The target is acylphosphatase.

Target sequence: MGSKNKKLVRAHIRIYGLVQGVFFRSTMRDMAYRLGVTGWVRNLPDGSVEAVIEGPEDKVRELINWAHEGPPLARVERVEVEWEEYKGEFKDFRIRYDWW

Starting nanobody, numbered sequentially along its chain: ELQLVESGGGLVQAGGSLTVSCAASGFTLSEDRMVWSRQAPGKERELVATIGIRGSIAYADTVKGRFTISRDNAKNTLYLQMNSLKPEDTAMYYCARLTVGYPPKTYWGQGTQVTVSG

Predicted structure:
């Protein structure tokens, strides 16, 4: 294995703005699949989008960078990122429905 | 050269059906997320339907159950089959390619007009 960044990380993020009703969650799932990261994304009642992302640090950071722009017609105002201890908790990246 | 060319628009009576097409060249449709959007006169553009790189499909609530997005890989063409059309569906319909990667980029077609008379 090369010396490229293989550190595994976990990020818990909150995405604010005009971010619901713009296919944000499904587009994020496509991005996560292409990047090889795992976790979940969901809409919250306050209009924000919440996600947890695990994977190689460079790939997790790429997905977070995408989240600052979002899909077409999104207007992302702010992305809050909390780095957490990697848990290896997920096998894929899923859309979760609001049951929290 | 990357091109997205919409066609199949026209005048249709309320309750009728119409299929619009988007012929793509310069890239393979199935490798990116594809989107149908529309813009009515004096309104903001809105997303209508999308098909993802693994074939997952989503619709705006306003068209769910009436519209069907699909693609034909042999023809490299995206379709939107529109049933039970309403005057509110009158708009310029645009297809778009969203590259799945960073940085994301959206490529829009020129559009095809759909007019639904009541």
């Amino acid at each position: 294995m090369g010396s490229k960044n293989k550190k595994l990380v976990r990020a818990h993020i909150r995405i604010y703005g005009l971010v619901q009703g713009v296919f944000f969650r499904s587009t994020m799932r496509d991005m996560a699949y292409r990047l090889g990261v795992t976790g979940w994304v969901r809409n919250l009642p306050d209009g924000s989008v919440e996600a947890v992302i695990e994977g190689p640090e460079d790939k997790v950071r790429e997905l977070i960078n995408w989240a600052h722009e979002g899909p077409p017609l999104a207007r992302v105002e702010r992305v809050e990122v909390e780095w957490e201890e990697y848990k290896g908790e997920f096998k894929d990246f899923r859309i979760r429905y609001d049951w929290w | 050269e990357l091109q997205l060319v919409e066609s199949g628009g026209g005048l249709v009576q309320a309750g009728g059906s119409l299929t619009v097409s988007c012929a793509a060249s310069g890239f393979t449709l199935s490798e990116d997320r594809m989107v149908w959007s529309r813009q009515a006169p004096g309104k903001e553009r809105e997303l209508v339907a999308t098909i993802g790189i693994r074939g997952s499909i989503a619709y705006a609530d306003t068209v769910k159950g009436r519209f069907t997005i699909s693609r034909d890989n042999a023809k490299n063409t995206l379709y939107l089959q529109m049933n039970s059309l309403k005057p509110e569906d009158t708009a310029m319909y645009y297809c778009a390619r969203l590259t799945v990667g960073y940085p994301p980029k959206t490529y829009w077609g020129q559009g095809t007009q759909v007019t639904v008379s009541g």

All structures and binding effects described here are computed, not measured in a laboratory.

Step 1. What happens when the starting nanobody receives I53V/G101L, in CDR2 and CDR3?

Result: Predicted affinity is much lower, so the starting design remains the current lead. The binder's Ile53 rests against target Asp30 and Tyr33 and makes a backbone hydrogen bond to Asp30, while its Gly101 only grazes target Met31. The variant cannot be placed reliably on the target, and neither edit can be singled out.

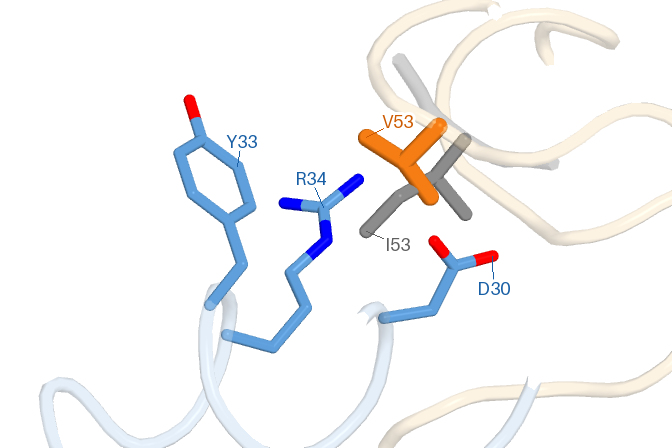
I53V is shown near target Asp30, Tyr33 and Arg34, with the old side chain gray, the new one orange and target residues blue. In every panel, a dashed line is a polar contact in that particular model; only those that persist from model to model count as bonds in the text.

Step 2. What does A58D do in CDR2?

Result: It is predicted to improve binding and becomes part of the current lead. Like the alanine before it, Asp58 lies against target Phe23, but it also forms a hydrogen bond to target Ser26, a likely source of the gain. Elsewhere, binder Arg33 gains a hydrogen bond to target Thr27, and binder Pro104 loses contact with target Glu69.

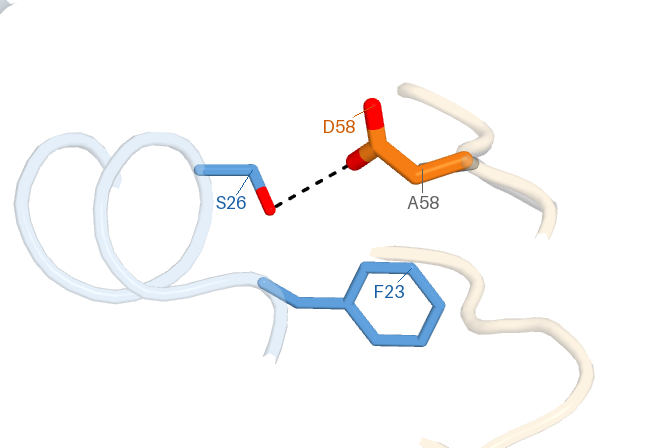
A58D is shown beside target Phe23 and Ser26.

Step 3. How does the design respond to T50Y/Y102R, in CDR2 and CDR3?

Result: Predicted affinity is lower, and the pair is dropped. Tyr50 keeps the threonine's contact with target Phe23, reaches Ser26 and hydrogen-bonds to Asp30. However, binder Arg33 loses its hold on target Ser26, and Arg102 has no stable partner where the tyrosine met target Glu62. These losses may outweigh the new contacts.

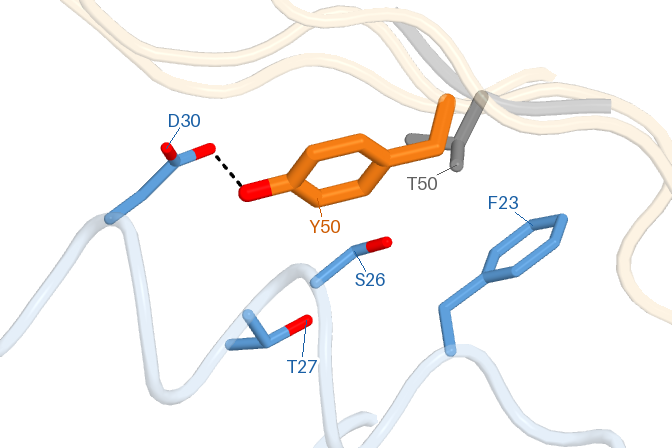
T50Y appears with target Phe23, Ser26, Thr27 and Asp30.

Step 4. What follows from R33W/I53L, in CDR1 and CDR2?

Result: The edits are predicted to impair binding severely and are not kept. In the current lead, Arg33 hydrogen-bonds to target Ser26 and Thr27 and forms a salt bridge with Asp30, which binder Ile53 also touches. Tryptophan cannot supply that charge pairing. This is a plausible cause, but the variant has no dependable bound model to confirm it.

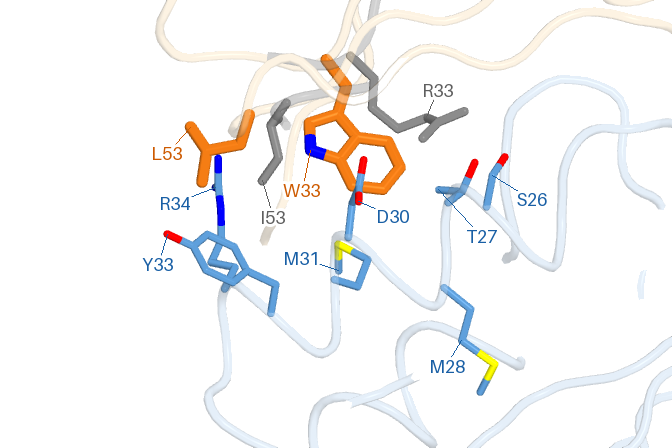
R33W/I53L is shown with target residues including Ser26, Thr27, Asp30 and Tyr33.

Step 5. What if CDR2 takes on aromatic side chains through T50W/G52Y/R54F?

Result: The current lead stays, as predicted affinity is far lower. Before the edits, binder Thr50 meets target Phe23, Gly52 brushes target Asp30, and Arg54 leans on target Tyr33. Large rings may crowd this closely fitted loop, although the variant's position on the target is too uncertain to tell.

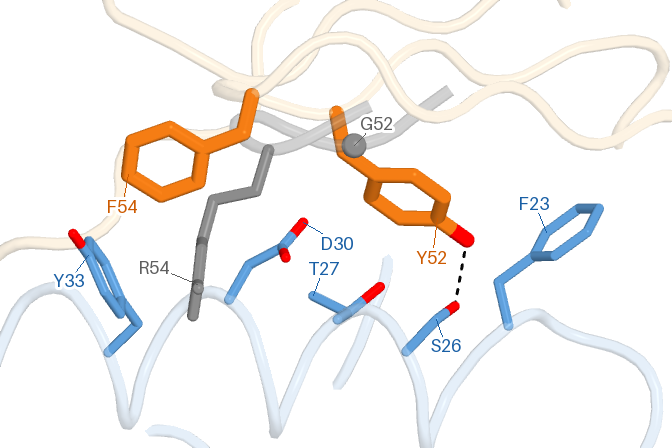
G52Y/R54F is drawn near target Phe23, Ser26, Asp30 and Tyr33.

Step 6. How does I53L/R54S/P104R, spanning CDR2 and CDR3, fare?

Result: Predicted affinity is much lower, and the edits are discarded. In the current lead, Ile53 and Arg54 both contact target Tyr33, and Pro104 sits against target Trp66. Packing around either aromatic ring could suffer, but no reliable complex emerges to show which change matters.

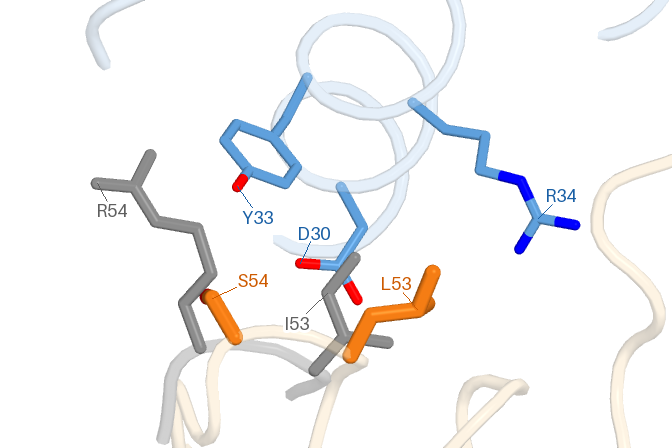
I53L/R54S appears beside target Asp30, Tyr33 and Arg34.

Step 7. What is the effect of I53W/D58L/G101I, in the same two loops?

Result: This set is predicted to impair binding greatly, leaving the current lead in place. Leucine cannot make the hydrogen bond from binder Asp58 to target Ser26. The other edits add bulk where the binder's Ile53 and Gly101 approach the target helix, near Asp30 and Met31. Without a trustworthy model of the variant, both explanations remain guesses.

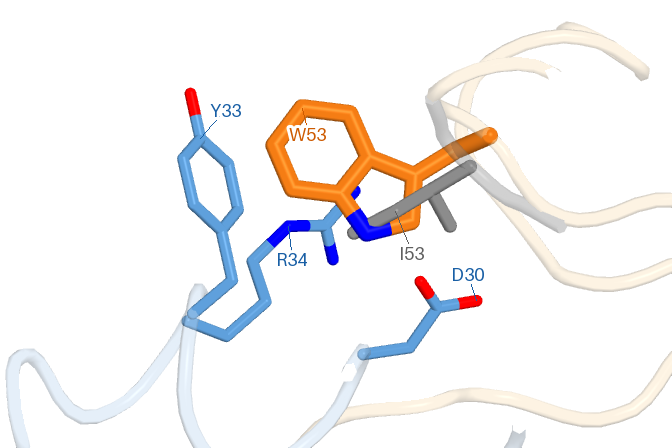
I53W is shown with the variant laid onto the earlier design's pose, near target Asp30, Tyr33 and Arg34.

Step 8. What does V100Y do in CDR3?

Result: Predicted affinity is lower, so valine stays. Val100 nestles among target Asp30, Met31 and Arg34 and makes a backbone hydrogen bond to Arg34. Tyrosine still touches Met31 and Arg34 but gives up that bond and the Asp30 contact, suggesting that a compact side chain lets the loop sit closer.

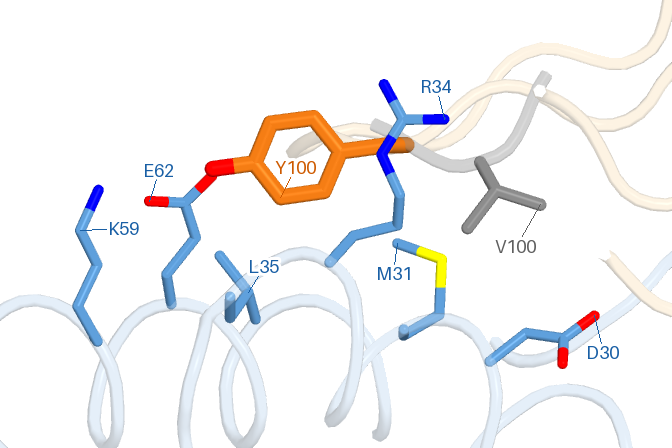
V100Y is shown among target residues including Asp30, Met31, Arg34 and Leu35.

Step 9. What about R54W/V100Y, which pairs that edit with one in CDR2?

Result: With predicted affinity far lower, neither edit is carried forward. Binder Arg54 normally lies against target Tyr33, and Val100 against the same target helix. The drop exceeds that for V100Y alone, which hints that tryptophan adds a penalty, but the variant's contacts cannot be established.

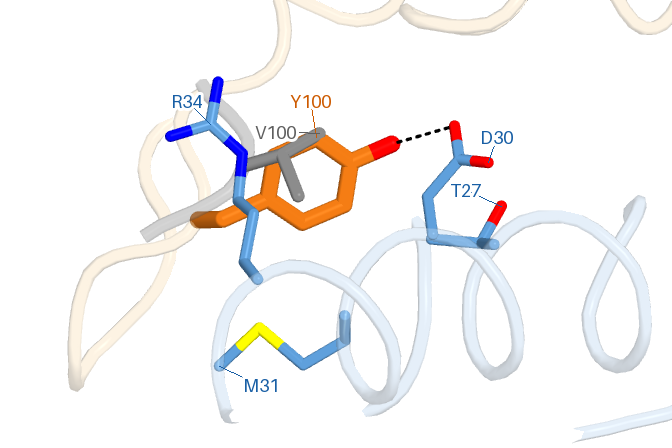
V100Y is drawn with target Thr27, Asp30, Met31 and Arg34.

Step 10. What happens when R54G removes a CDR2 side chain?

Result: The edit is predicted to impair binding sharply and is set aside. Glycine has no lasting contact to replace the arginine's with target Tyr33. Binder Ile53 also loses Tyr33, and binder Arg33 loses a hydrogen bond to target Ser26. The long arginine side chain therefore seems both to cover the ring and to steady nearby contacts.

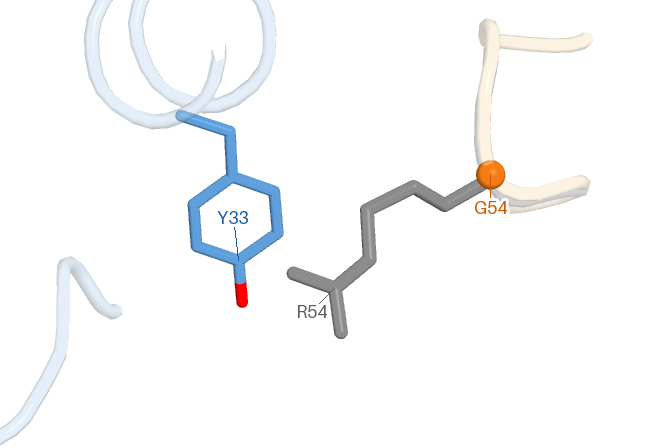
R54G is shown next to target Tyr33.

Step 11. How does the CDR2 edit I53L behave on its own?

Result: Predicted affinity is lower, and isoleucine is retained. Leu53 preserves the backbone hydrogen bond to target Asp30 and the packing against Asp30 and Arg34, but no longer meets Tyr33. The two side chains are equal in size and both nonpolar, so the position of the branch probably matters.

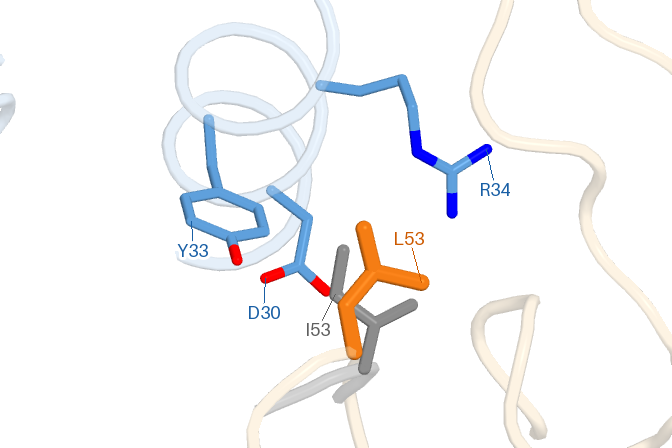
I53L appears with target Asp30, Tyr33 and Arg34.

Step 12. What comes of shortening side chains in CDR1 and CDR3 with R33S/L98V?

Result: The pair is predicted to impair binding and is not adopted. Ser33 hydrogen-bonds to target Asp30 but lacks the arginine's salt bridge and its bonds to Ser26 and Thr27. Binder Asp58 also loses its bond to target Ser26, although binder Pro104 regains target Glu69. Since Val98 touches target Pro72 as leucine does, the thinner polar network is the likelier cause.

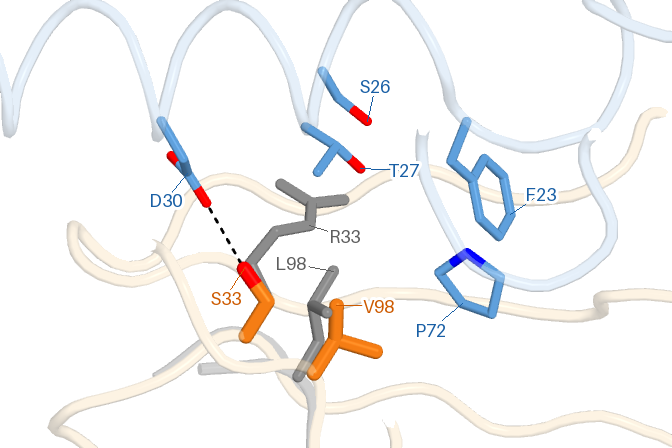
R33S/L98V is shown with target Phe23, Ser26, Thr27, Asp30 and Pro72.

Step 13. What does E31Y/R33A do in CDR1?

Result: Predicted affinity is much lower, and the current lead is unchanged. Binder Glu31 makes a backbone hydrogen bond to target Arg34, which tyrosine could in principle keep. Alanine, however, cannot reproduce the arginine's bonds to target Ser26, Thr27 and Asp30. That loss may explain the outcome, though no bound arrangement is predicted with confidence.

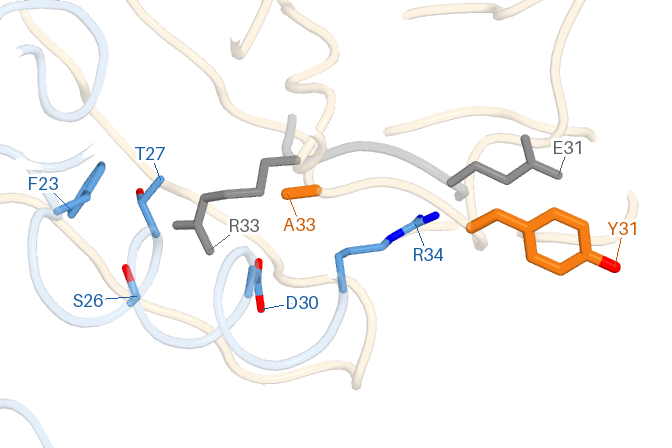
E31Y/R33A is drawn near target Ser26, Thr27, Asp30 and Arg34.

Step 14. How does the design respond to Y102F/P104A in CDR3?

Result: Predicted affinity is higher, and both edits join A58D in the current lead. Tyr102 lies against target Glu62, whereas Phe102, lacking the hydroxyl, settles on target Met31 and Leu35. Ala104 only skims target Met31 and Trp66, where proline presses against Trp66. A better match between nonpolar surfaces may be responsible, perhaps helped by a more flexible loop, but neither edit is tested alone.

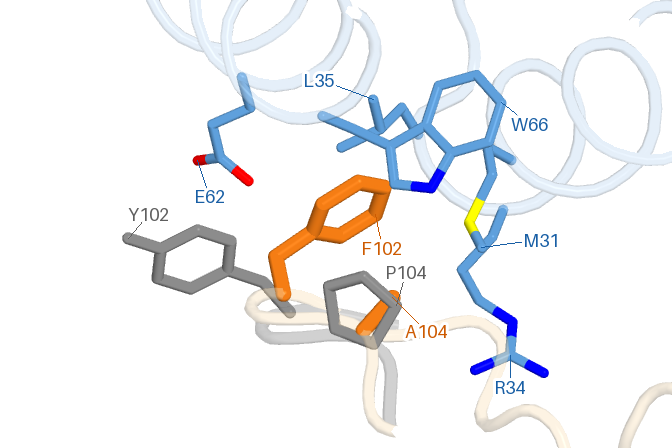
Y102F/P104A is shown among target Met31, Arg34, Leu35, Glu62 and Trp66.

Step 15. What follows from E31D/Y59F/L98Y, with an edit in each CDR?

Result: The combination is predicted to improve binding and becomes the current lead. Asp31 keeps the backbone hydrogen bond to target Arg34, and binder position 59 remains in only glancing contact with target Phe23. Tyr98 retains the leucine's contact with target Pro72, extends to Thr27 and Pro71, and hydrogen-bonds to Trp66 and the Gly70 backbone. A ring tipped with a hydroxyl appears to suit this partly polar site, although its contribution is not isolated.

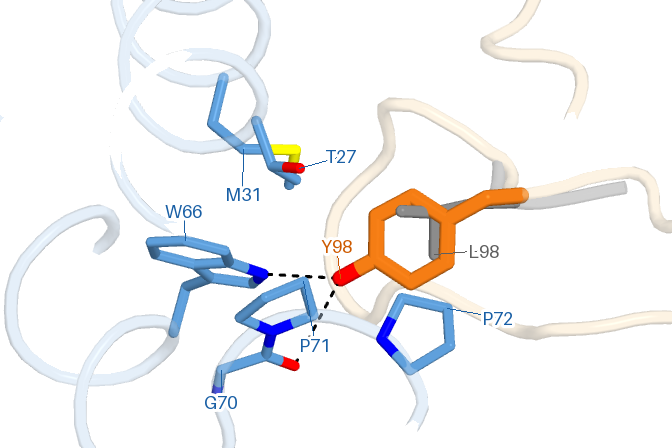
L98Y appears with target Thr27, Trp66, Gly70, Pro71 and Pro72.

Step 16. What does F59L do in CDR2?

Result: Predicted affinity is essentially unchanged, so the current lead keeps Phe59. Both side chains only brush target Phe23, which fits a position at the edge of the interface.

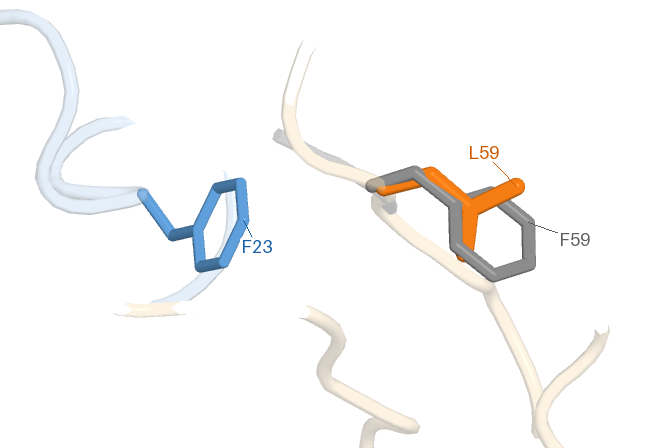
F59L is shown beside target Phe23.

Which design is best overall?

It is the design from step 15, carrying E31D/A58D/Y59F/L98Y/Y102F/P104A. Its predicted affinity is far higher than that of the starting nanobody, and its interface is modelled with confidence.

Final sequence: ELQLVESGGGLVQAGGSLTVSCAASGFTLSDDRMVWSRQAPGKERELVATIGIRGSIDFADTVKGRFTISRDNAKNTLYLQMNSLKPEDTAMYYCARYTVGFPAKTYWGQGTQVTVSG

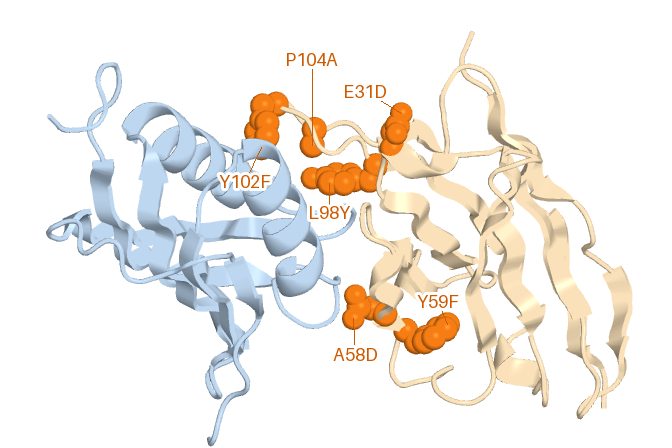
The whole final complex is shown with the target pale blue, the binder pale orange and the side chains that differ from the start as orange spheres.

What does this target want from a binder?

The predictions favor polar partners for target Ser26, Thr27 and Asp30: a long, positively charged arginine at binder position 33, supported by aspartate at 58. Further along the target helix, they favor closely fitted packing, with binder Ile53 and Arg54 against target Tyr33 and a compact Val100 against target Met31 and Arg34. In CDR3, the favored combinations put a nonpolar ring at 102 against target Met31 and Leu35, and a tyrosine at 98 that reaches target Trp66 and the loop from Gly70 to Pro72. Binder Leu47 and Thr50 cover target Phe23, while binder position 59 tolerates either phenylalanine or leucine.

The predictions argue against replacing binder Arg33, stripping the side chain from 54, altering the branching at 53 or enlarging 100 to tyrosine. Bulky residues at binder positions 50, 52 and 101 also look unfavorable, although that evidence comes only from combined edits.